Client: My target is a helix-turn-helix domain-containing protein from Flavobacteriaceae, and the binder is a 68-residue minibinder.

Target: MSESFSLELKNKLEHLMSSEKLYLRHELRLDDIAELLDISRHHASQVINENFNLNFYDFVNAYRIEEAKAKLCSGFENSSESISDIAYQCGFNNRVSFYKAFKKITHTTPTEFMIRAA

Starting design: NRLIRFLEREAEIAREEIREIIQHGSFSDYDYDYDYGGDGNDHAFWFAVAKEELNIAQAAIDRLRRQQ

The predicted pose of the binder on its target:
Amino acid sequence: MSESFSLELKNKLEHLMSSEKLYLRHELRLDDIAELLDISRHHASQVINENFNLNFYDFVNAYRIEEAKAKLCSGFENSSESISDIAYQCGFNNRVSFYKAFKKITHTTPTEFMIRAA
Amino acid sequence: NRLIRFLEREAEIAREEIREIIQHGSFSDYDYDYDYGGDGNDHAFWFAVAKEELNIAQAAIDRLRRQQ
Repeated sequence: MSESFSLELKNKLEHLMSSEKLYLRHELRLDDIAELLDISRHHASQVINENFNLNFYDFVNAYRIEEAKAKLCSGFENSSESISDIAYQCGFNNRVSFYKAFKKITHTTPTEFMIRAA
Repeated sequence: NRLIRFLEREAEIAREEIREIIQHGSFSDYDYDYDYGGDGNDHAFWFAVAKEELNIAQAAIDRLRRQQ
């Protein structure tokens, strides 16, 4: 695909992620992105790889982890929510996958991150 | 006080997960193998993470209580 069309799709995808918070959908699939952009699954993967230098799962998890970081920083001193509650709120299906993504992106555990932000 | 309560809850969760792995050799509500490149039943990974969480939380609790 052309460079200008790829950039157009990048901008549309970024808008959809932020405005509809697609990353919060627990069962978000690459096929869903392809449908929303009206392109093939292969081209959706290509747009993500070329414009963000990430695969689909790492792309989605980057958004999810940024949401989780914000929640850990802003509100837990006044809340009874657990880290598992935050993971679910951010689109993760289980605690283990959240911890893997969080450590991969931040190089720390969610508890350590929370303590440093406090 | 609220931070101490949060950390106590996280420590309790970690202790329970460690206990389950020791007693049963697995984490009972487990499907993460299919998420993002897991190596099947990676109990060693989760056991290490649970121990790390427990140690971090307990150390922070102890420090915060001494500062009172």

How does the binder sit?

Consultant: All structures and binding outcomes here are computer predictions, not measurements. The binder has two helices joined by a long loop. On helix 1, F6 rests against target F76, I83 and M114. Binder E10 hydrogen-bonds to the backbone of target I83, and both E10 and E17 form salt bridges with target R95. On helix 2, W46 covers target R95, V96 and Y99, while binder E53 hydrogen-bonds to target T109 and T111. This is our first reference, meaning the best design so far, on which changes are made and judged.

Client: What happens with F45Y/E53Q?

Consultant: The predicted effect is neutral, so the reference stays. On helix 2, Y45 keeps the phenylalanine's contact with target K100 and adds V96. Binder Q53 still touches target Y99 and hydrogen-bonds to T111, but lets go of T109. An amide of glutamate's length can apparently do part of its job.

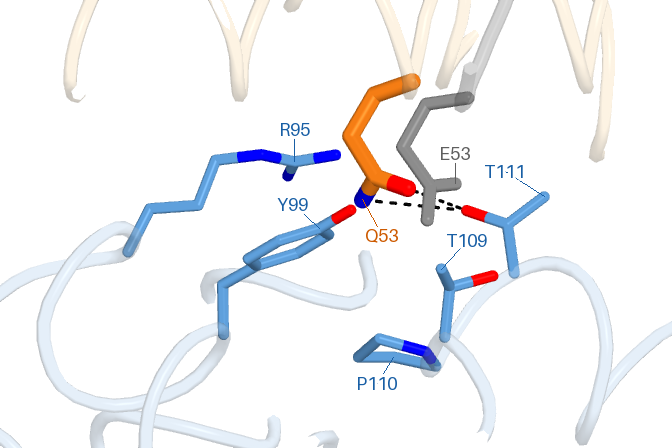
E53Q near target Y99, T109 and T111, with the old side chain gray, the new one orange and target residues blue. In every panel, a dashed line is a polar contact in that particular model; the discussion ignores those that don't recur across predictions.

Client: And L7S/E10D/E52L?

Consultant: This design is predicted to diminish binding sharply, and it has no reliable pose. In the reference, L7 touches target I115, E10 bonds to the backbone of target I83, and E52 pairs with target K103. Serine offers less hydrophobic surface, aspartate repositions the charge, and leucine cannot form a salt bridge. Any of these could contribute.

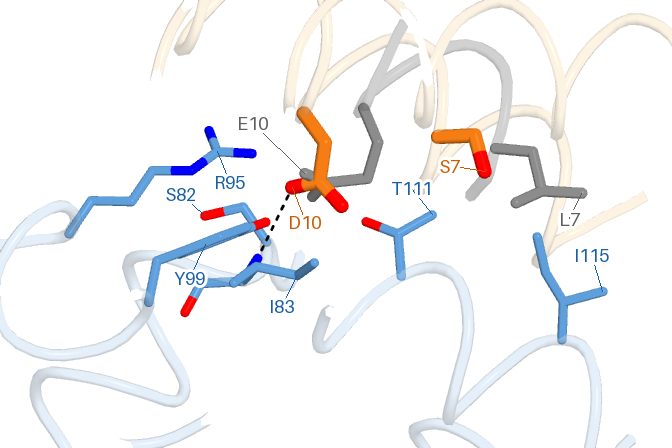
E10D and L7S beside target I83, R95 and I115.

Client: What about R2K/R9K?

Consultant: Predicted binding is essentially unchanged. Both helix 1 arginines only graze the target. As lysines, K2 touches target F76 and pairs with E77, and K9 hydrogen-bonds to the backbone of target S80. The added contacts bring no evident benefit, and neither change is kept.

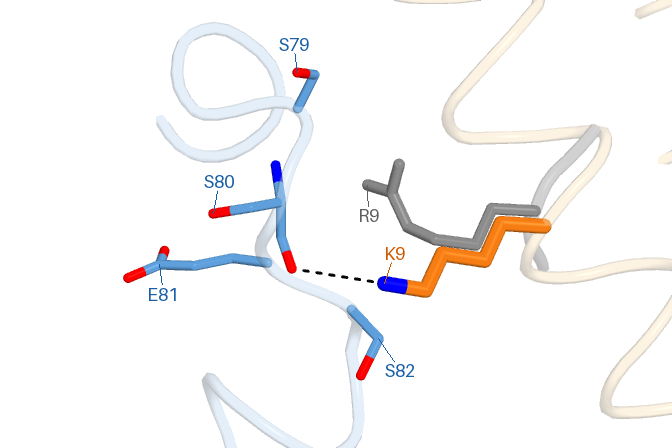
R9K alongside target S79, S80, E81 and S82.

Client: How does Y36H/A57H fare?

Consultant: Its predicted effect is negative. Binder loop residue Y36 originally lies against target Y57 and N61 and hydrogen-bonds to R64, while binder A57, on helix 2, just brushes target T111. Histidine might fit the loop site less well or crowd the helix, but the pose is too uncertain to say.

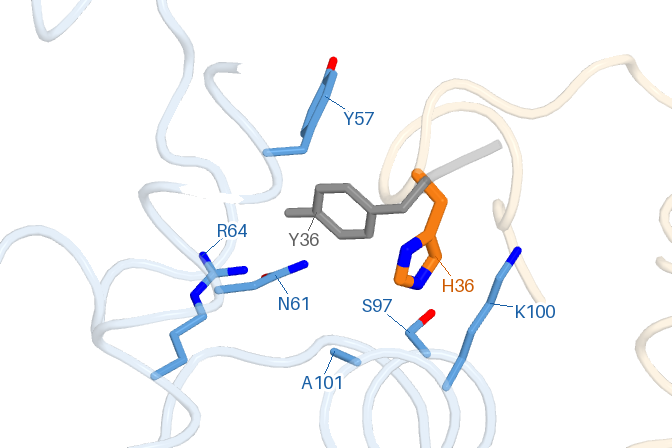
Y36H near target Y57, N61 and R64.

Client: What comes of E10Y/D35V/F45Y?

Consultant: Together they are predicted to diminish binding, with no dependable placement. Y45 is tolerated in an earlier design, and loop residue D35 hardly reaches target Y57. Suspicion therefore falls on E10Y, which puts a bulky ring where glutamate meets the backbone of target I83, though it is not tested alone.

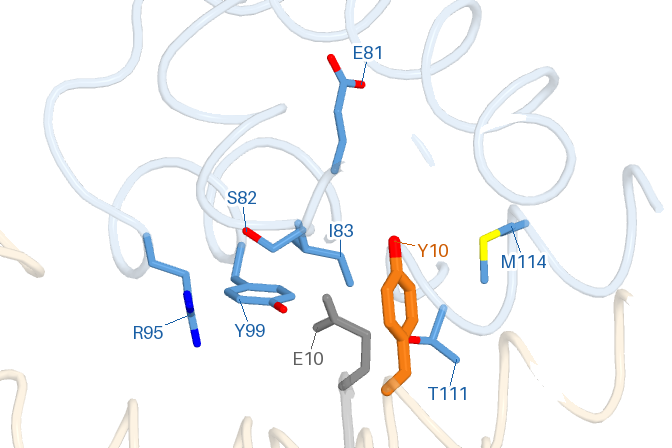
E10Y with target S82, I83 and R95.

Client: And E10K/E17R/D35L?

Consultant: Here the predicted effect is strongly negative. The two helix 1 glutamates that pair with target R95 both become positive, so repulsion is plausible, as is loss of the bond to target I83. Without a trustworthy pose, neither can be separated from the loop change D35L.

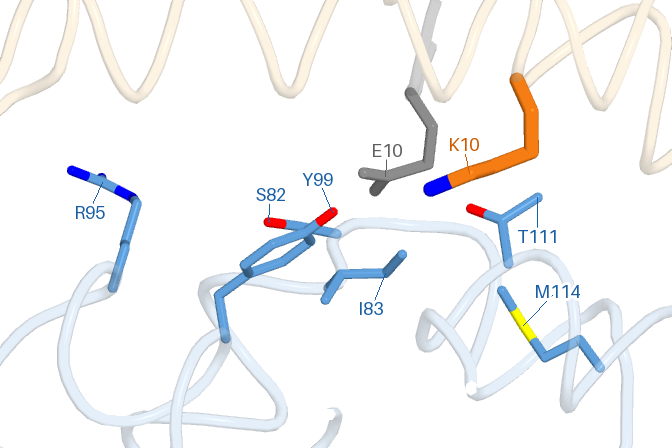
E10K near target I83, R95 and Y99.

Client: What does R2A/W46F do?

Consultant: It leaves predicted binding about level and is not carried forward. A2 touches target E77, which the arginine only skims. F46 retains target V96 but loses the tryptophan's contacts with R95 and Y99, and binder Y36 loses its bond to target R64. Neither that bond nor the large indole ring seems essential.

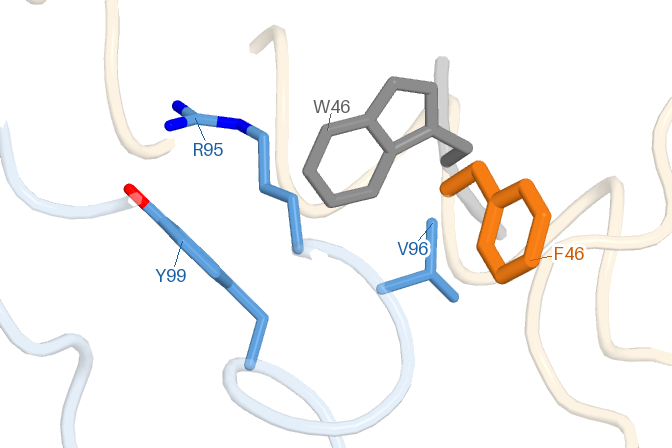
W46F facing target R95, V96 and Y99.

Client: What about L3K/E10Y/E53D?

Consultant: The predicted effect is heavily negative, with no credible pose. Lysine puts a charge where L3 meets target A118, tyrosine again replaces the glutamate bonded to target I83, and aspartate shortens the side chain spanning target Y99, T109 and T111. Each could hurt, so the cause stays open.

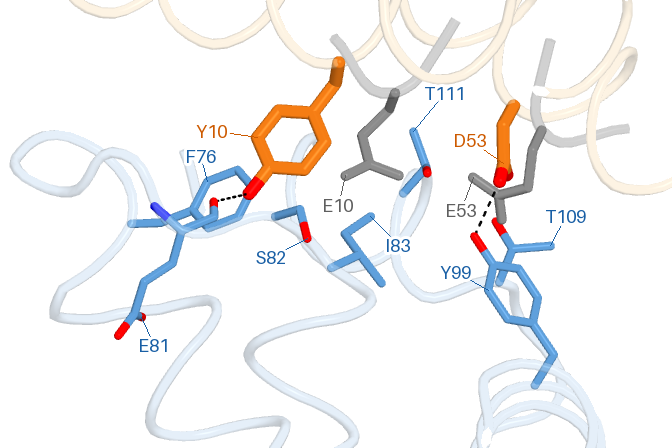
E10Y and E53D near target I83, Y99, T109 and T111.

Client: How about R2K/W46M/V49I?

Consultant: This design is predicted to boost binding greatly and becomes the reference. On helix 2, M46 contacts target V96 and Y99, dropping the tryptophan's contact with R95. I49 meets target Y99 as valine does, and K2 merely grazes target F76. Elsewhere, binder D42 gains target V96, and E53 adds a hydrogen bond to the backbone of target T111. Binder E10 loses its salt bridge, and Y36 its hydrogen bond.

Flexible methionine and the larger isoleucine may seat the helix better on this hydrophobic patch. R2K appears in an earlier neutral design, which points toward the other two changes without distinguishing them.

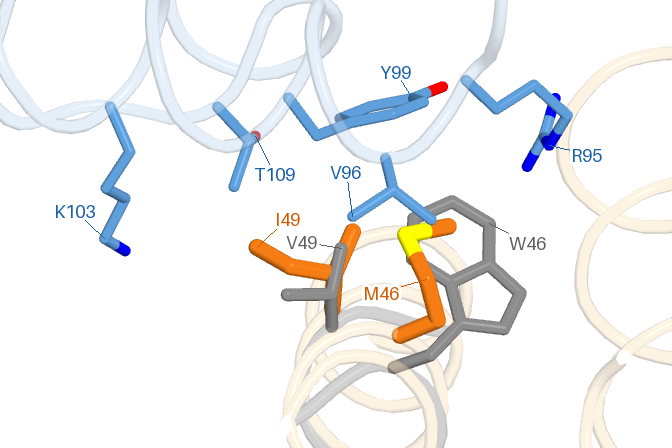
W46M and V49I beside target R95, V96 and Y99.

Client: What follows from E17T/Y32F/A50S?

Consultant: The predicted effect is positive, so all three join the reference. T17 replaces the salt bridge to target R95 with a hydrogen bond. Loop position 32 and helix 2 position 50 have no stable target contact before or after. However, binder S28 now hydrogen-bonds through its backbone to target R95, binder D29 bonds to that arginine's backbone, and R9 bonds to the backbone of target S80. Perhaps the shorter threonine lets the loop approach, but no single change can be credited.

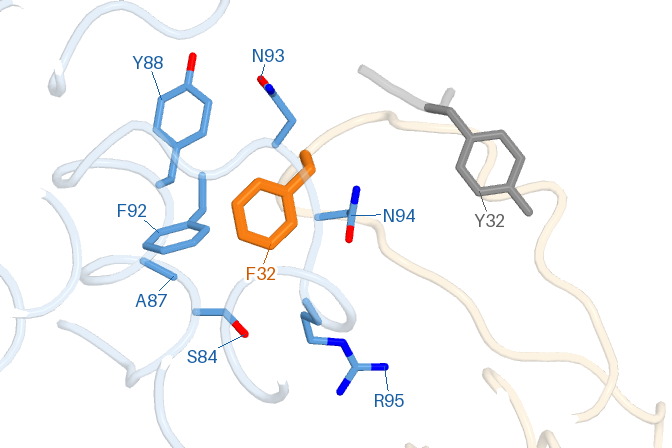
Y32F near target Y88, F92 and N94, with the old binder laid onto the new pose.

Client: And L3V/F32L?

Consultant: No real shift in binding is predicted, and the reference stands. Near the start of helix 1, V3 contacts target F76, whereas leucine brushes M114 and A118. Position 32 still lacks a settled partner. Binder D31 gains target N93 while R9 loses its bond to target S80, possibly an even trade.

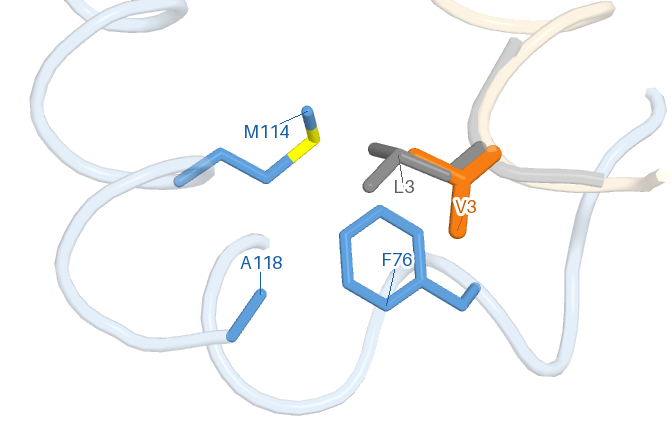
L3V near target F76, M114 and A118.

Client: How does F6V/R9Y/A60W turn out?

Consultant: It is predicted to diminish binding severely, and its placement is unresolved. In the reference, F6 lies against target S82, I83 and M114, R9 bonds to the backbone of target S80 and E81, and A60, on helix 2, touches target I115. Valine might leave a gap, tyrosine might forfeit those bonds, and tryptophan might be too bulky.

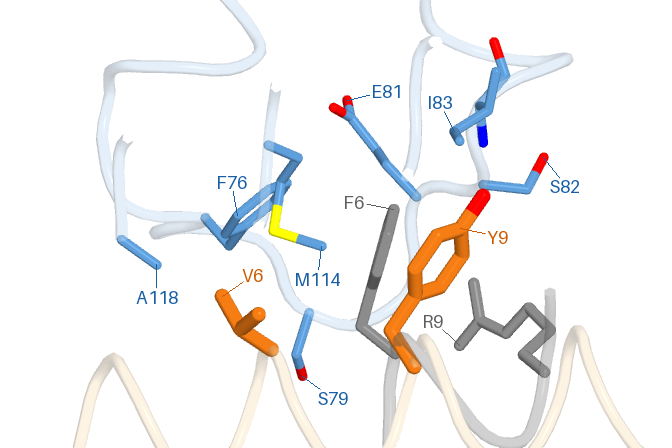
R9Y and F6V near target E81, I83 and M114, with the variant laid onto the earlier design's pose.

Client: And L3A/F6L?

Consultant: A strongly negative effect is predicted, with no reliable pose to inspect. Both changes shrink hydrophobic side chains on helix 1. Since L3 only skims the target and tolerates valine, losing the F6 ring against target I83 and M114 is the likelier cause, though it is not isolated.

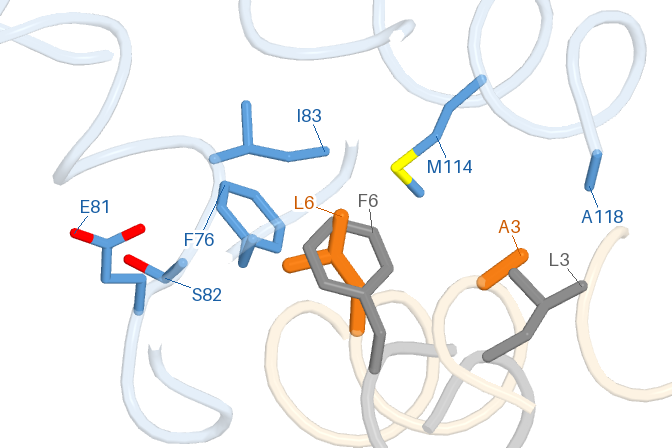
F6L and L3A beside target F76, I83, M114 and A118.

Client: What happens with E10N/F32Y?

Consultant: The predicted effect is neutral, so neither is kept. N10 preserves glutamate's packing and backbone hydrogen bond with target I83 and adds S82, suggesting that this position needs no negative charge. Y32 only brushes target N93 and N94. Binder Y34, Y36 and D39 gain target E27, Y57 and K100 respectively, while binder D42 and I56 lose target V96 and T109.

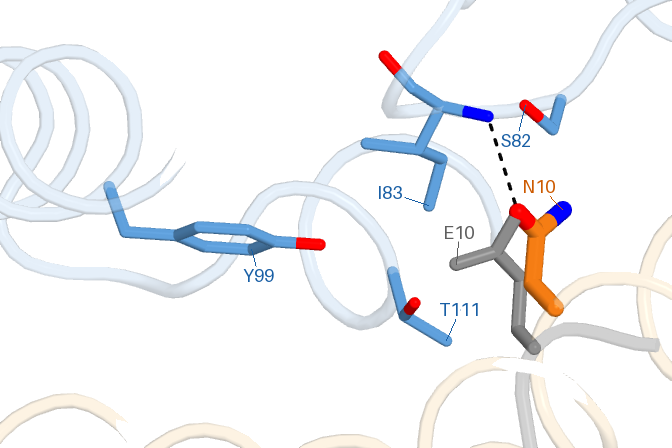
E10N beside target S82 and I83.

Client: What about D31P/G38F?

Consultant: This pair is predicted to boost binding and enters the reference. Previously, neither loop position has a lasting target contact. Now P31 rests on target S84 and Y88, and F38 on target N94 and V96. Both add hydrophobic surface, and gaining proline while losing glycine may also stiffen the loop. Their contributions cannot be separated.

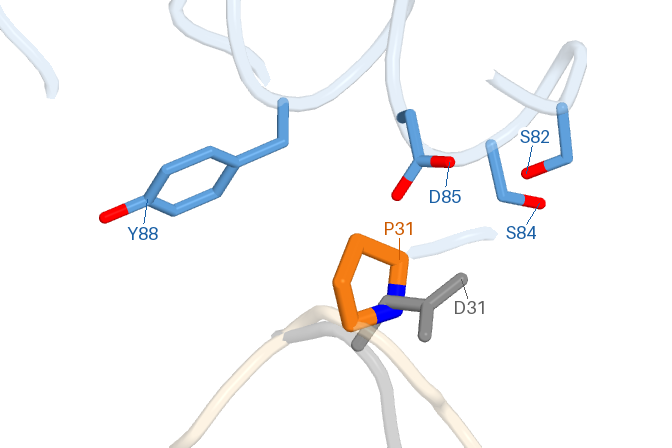
D31P near target S84 and Y88.

Client: And S28W/E53N?

Consultant: The predicted effect is negative, and the reference stays. In the loop, W28 keeps serine's backbone bond to target R95. N53 bonds to target T109 but loses glutamate's contacts with Y99 and T111. Binder F27 shifts from target V96 to R95, binder D29 gains a salt bridge to R95, and R9 regains its bond to target S80, while I56 loses target T109. Since the tolerated Q53 retains Y99 and T111, asparagine may be too short, although tryptophan could contribute.

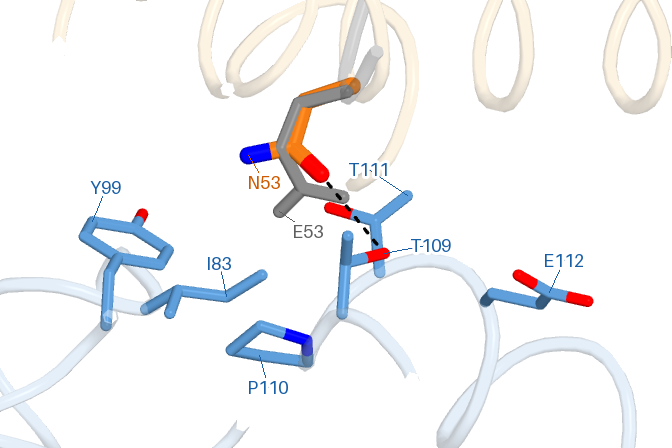
E53N near target Y99, T109 and T111.

Client: Which design is best overall?

Consultant: The one carrying R2K/E17T/D31P/Y32F/G38F/W46M/V49I/A50S. It is predicted to bind far better than the start, with a confidently modelled interface in which binder F32 now nestles among target A87, Y88 and F92 through R95.

Final design: NKLIRFLEREAEIARETIREIIQHGSFSDYPFDYDYGFDGNDHAFMFAISKEELNIAQAAIDRLRRQQ

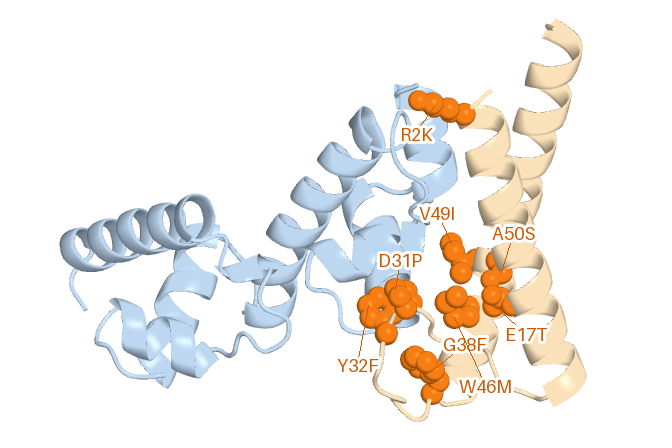
The whole final complex, with the target pale blue, the binder pale orange and side chains that differ from the start as orange spheres.

Client: So what does this target want from a binder?

Consultant: Because changes come in groups, single-position preferences are inferences. On helix 1, the predictions favor phenylalanine at 6 against target F76, I83 and M114, a hydrogen-bond acceptor such as glutamate or asparagine at 10 for the I83 backbone, and threonine at 17 beside target R95. In the loop, they favor P31, F32 and F38 covering the surface around target Y88, N94 and V96. On helix 2, they favor methionine at 46 and isoleucine at 49 against target Y99, with glutamate or glutamine at 53 to reach target T111.

They disfavor designs that shrink binder F6, put tyrosine at 10, make 10 and 17 positive near target R95, or shorten the side chain at 53.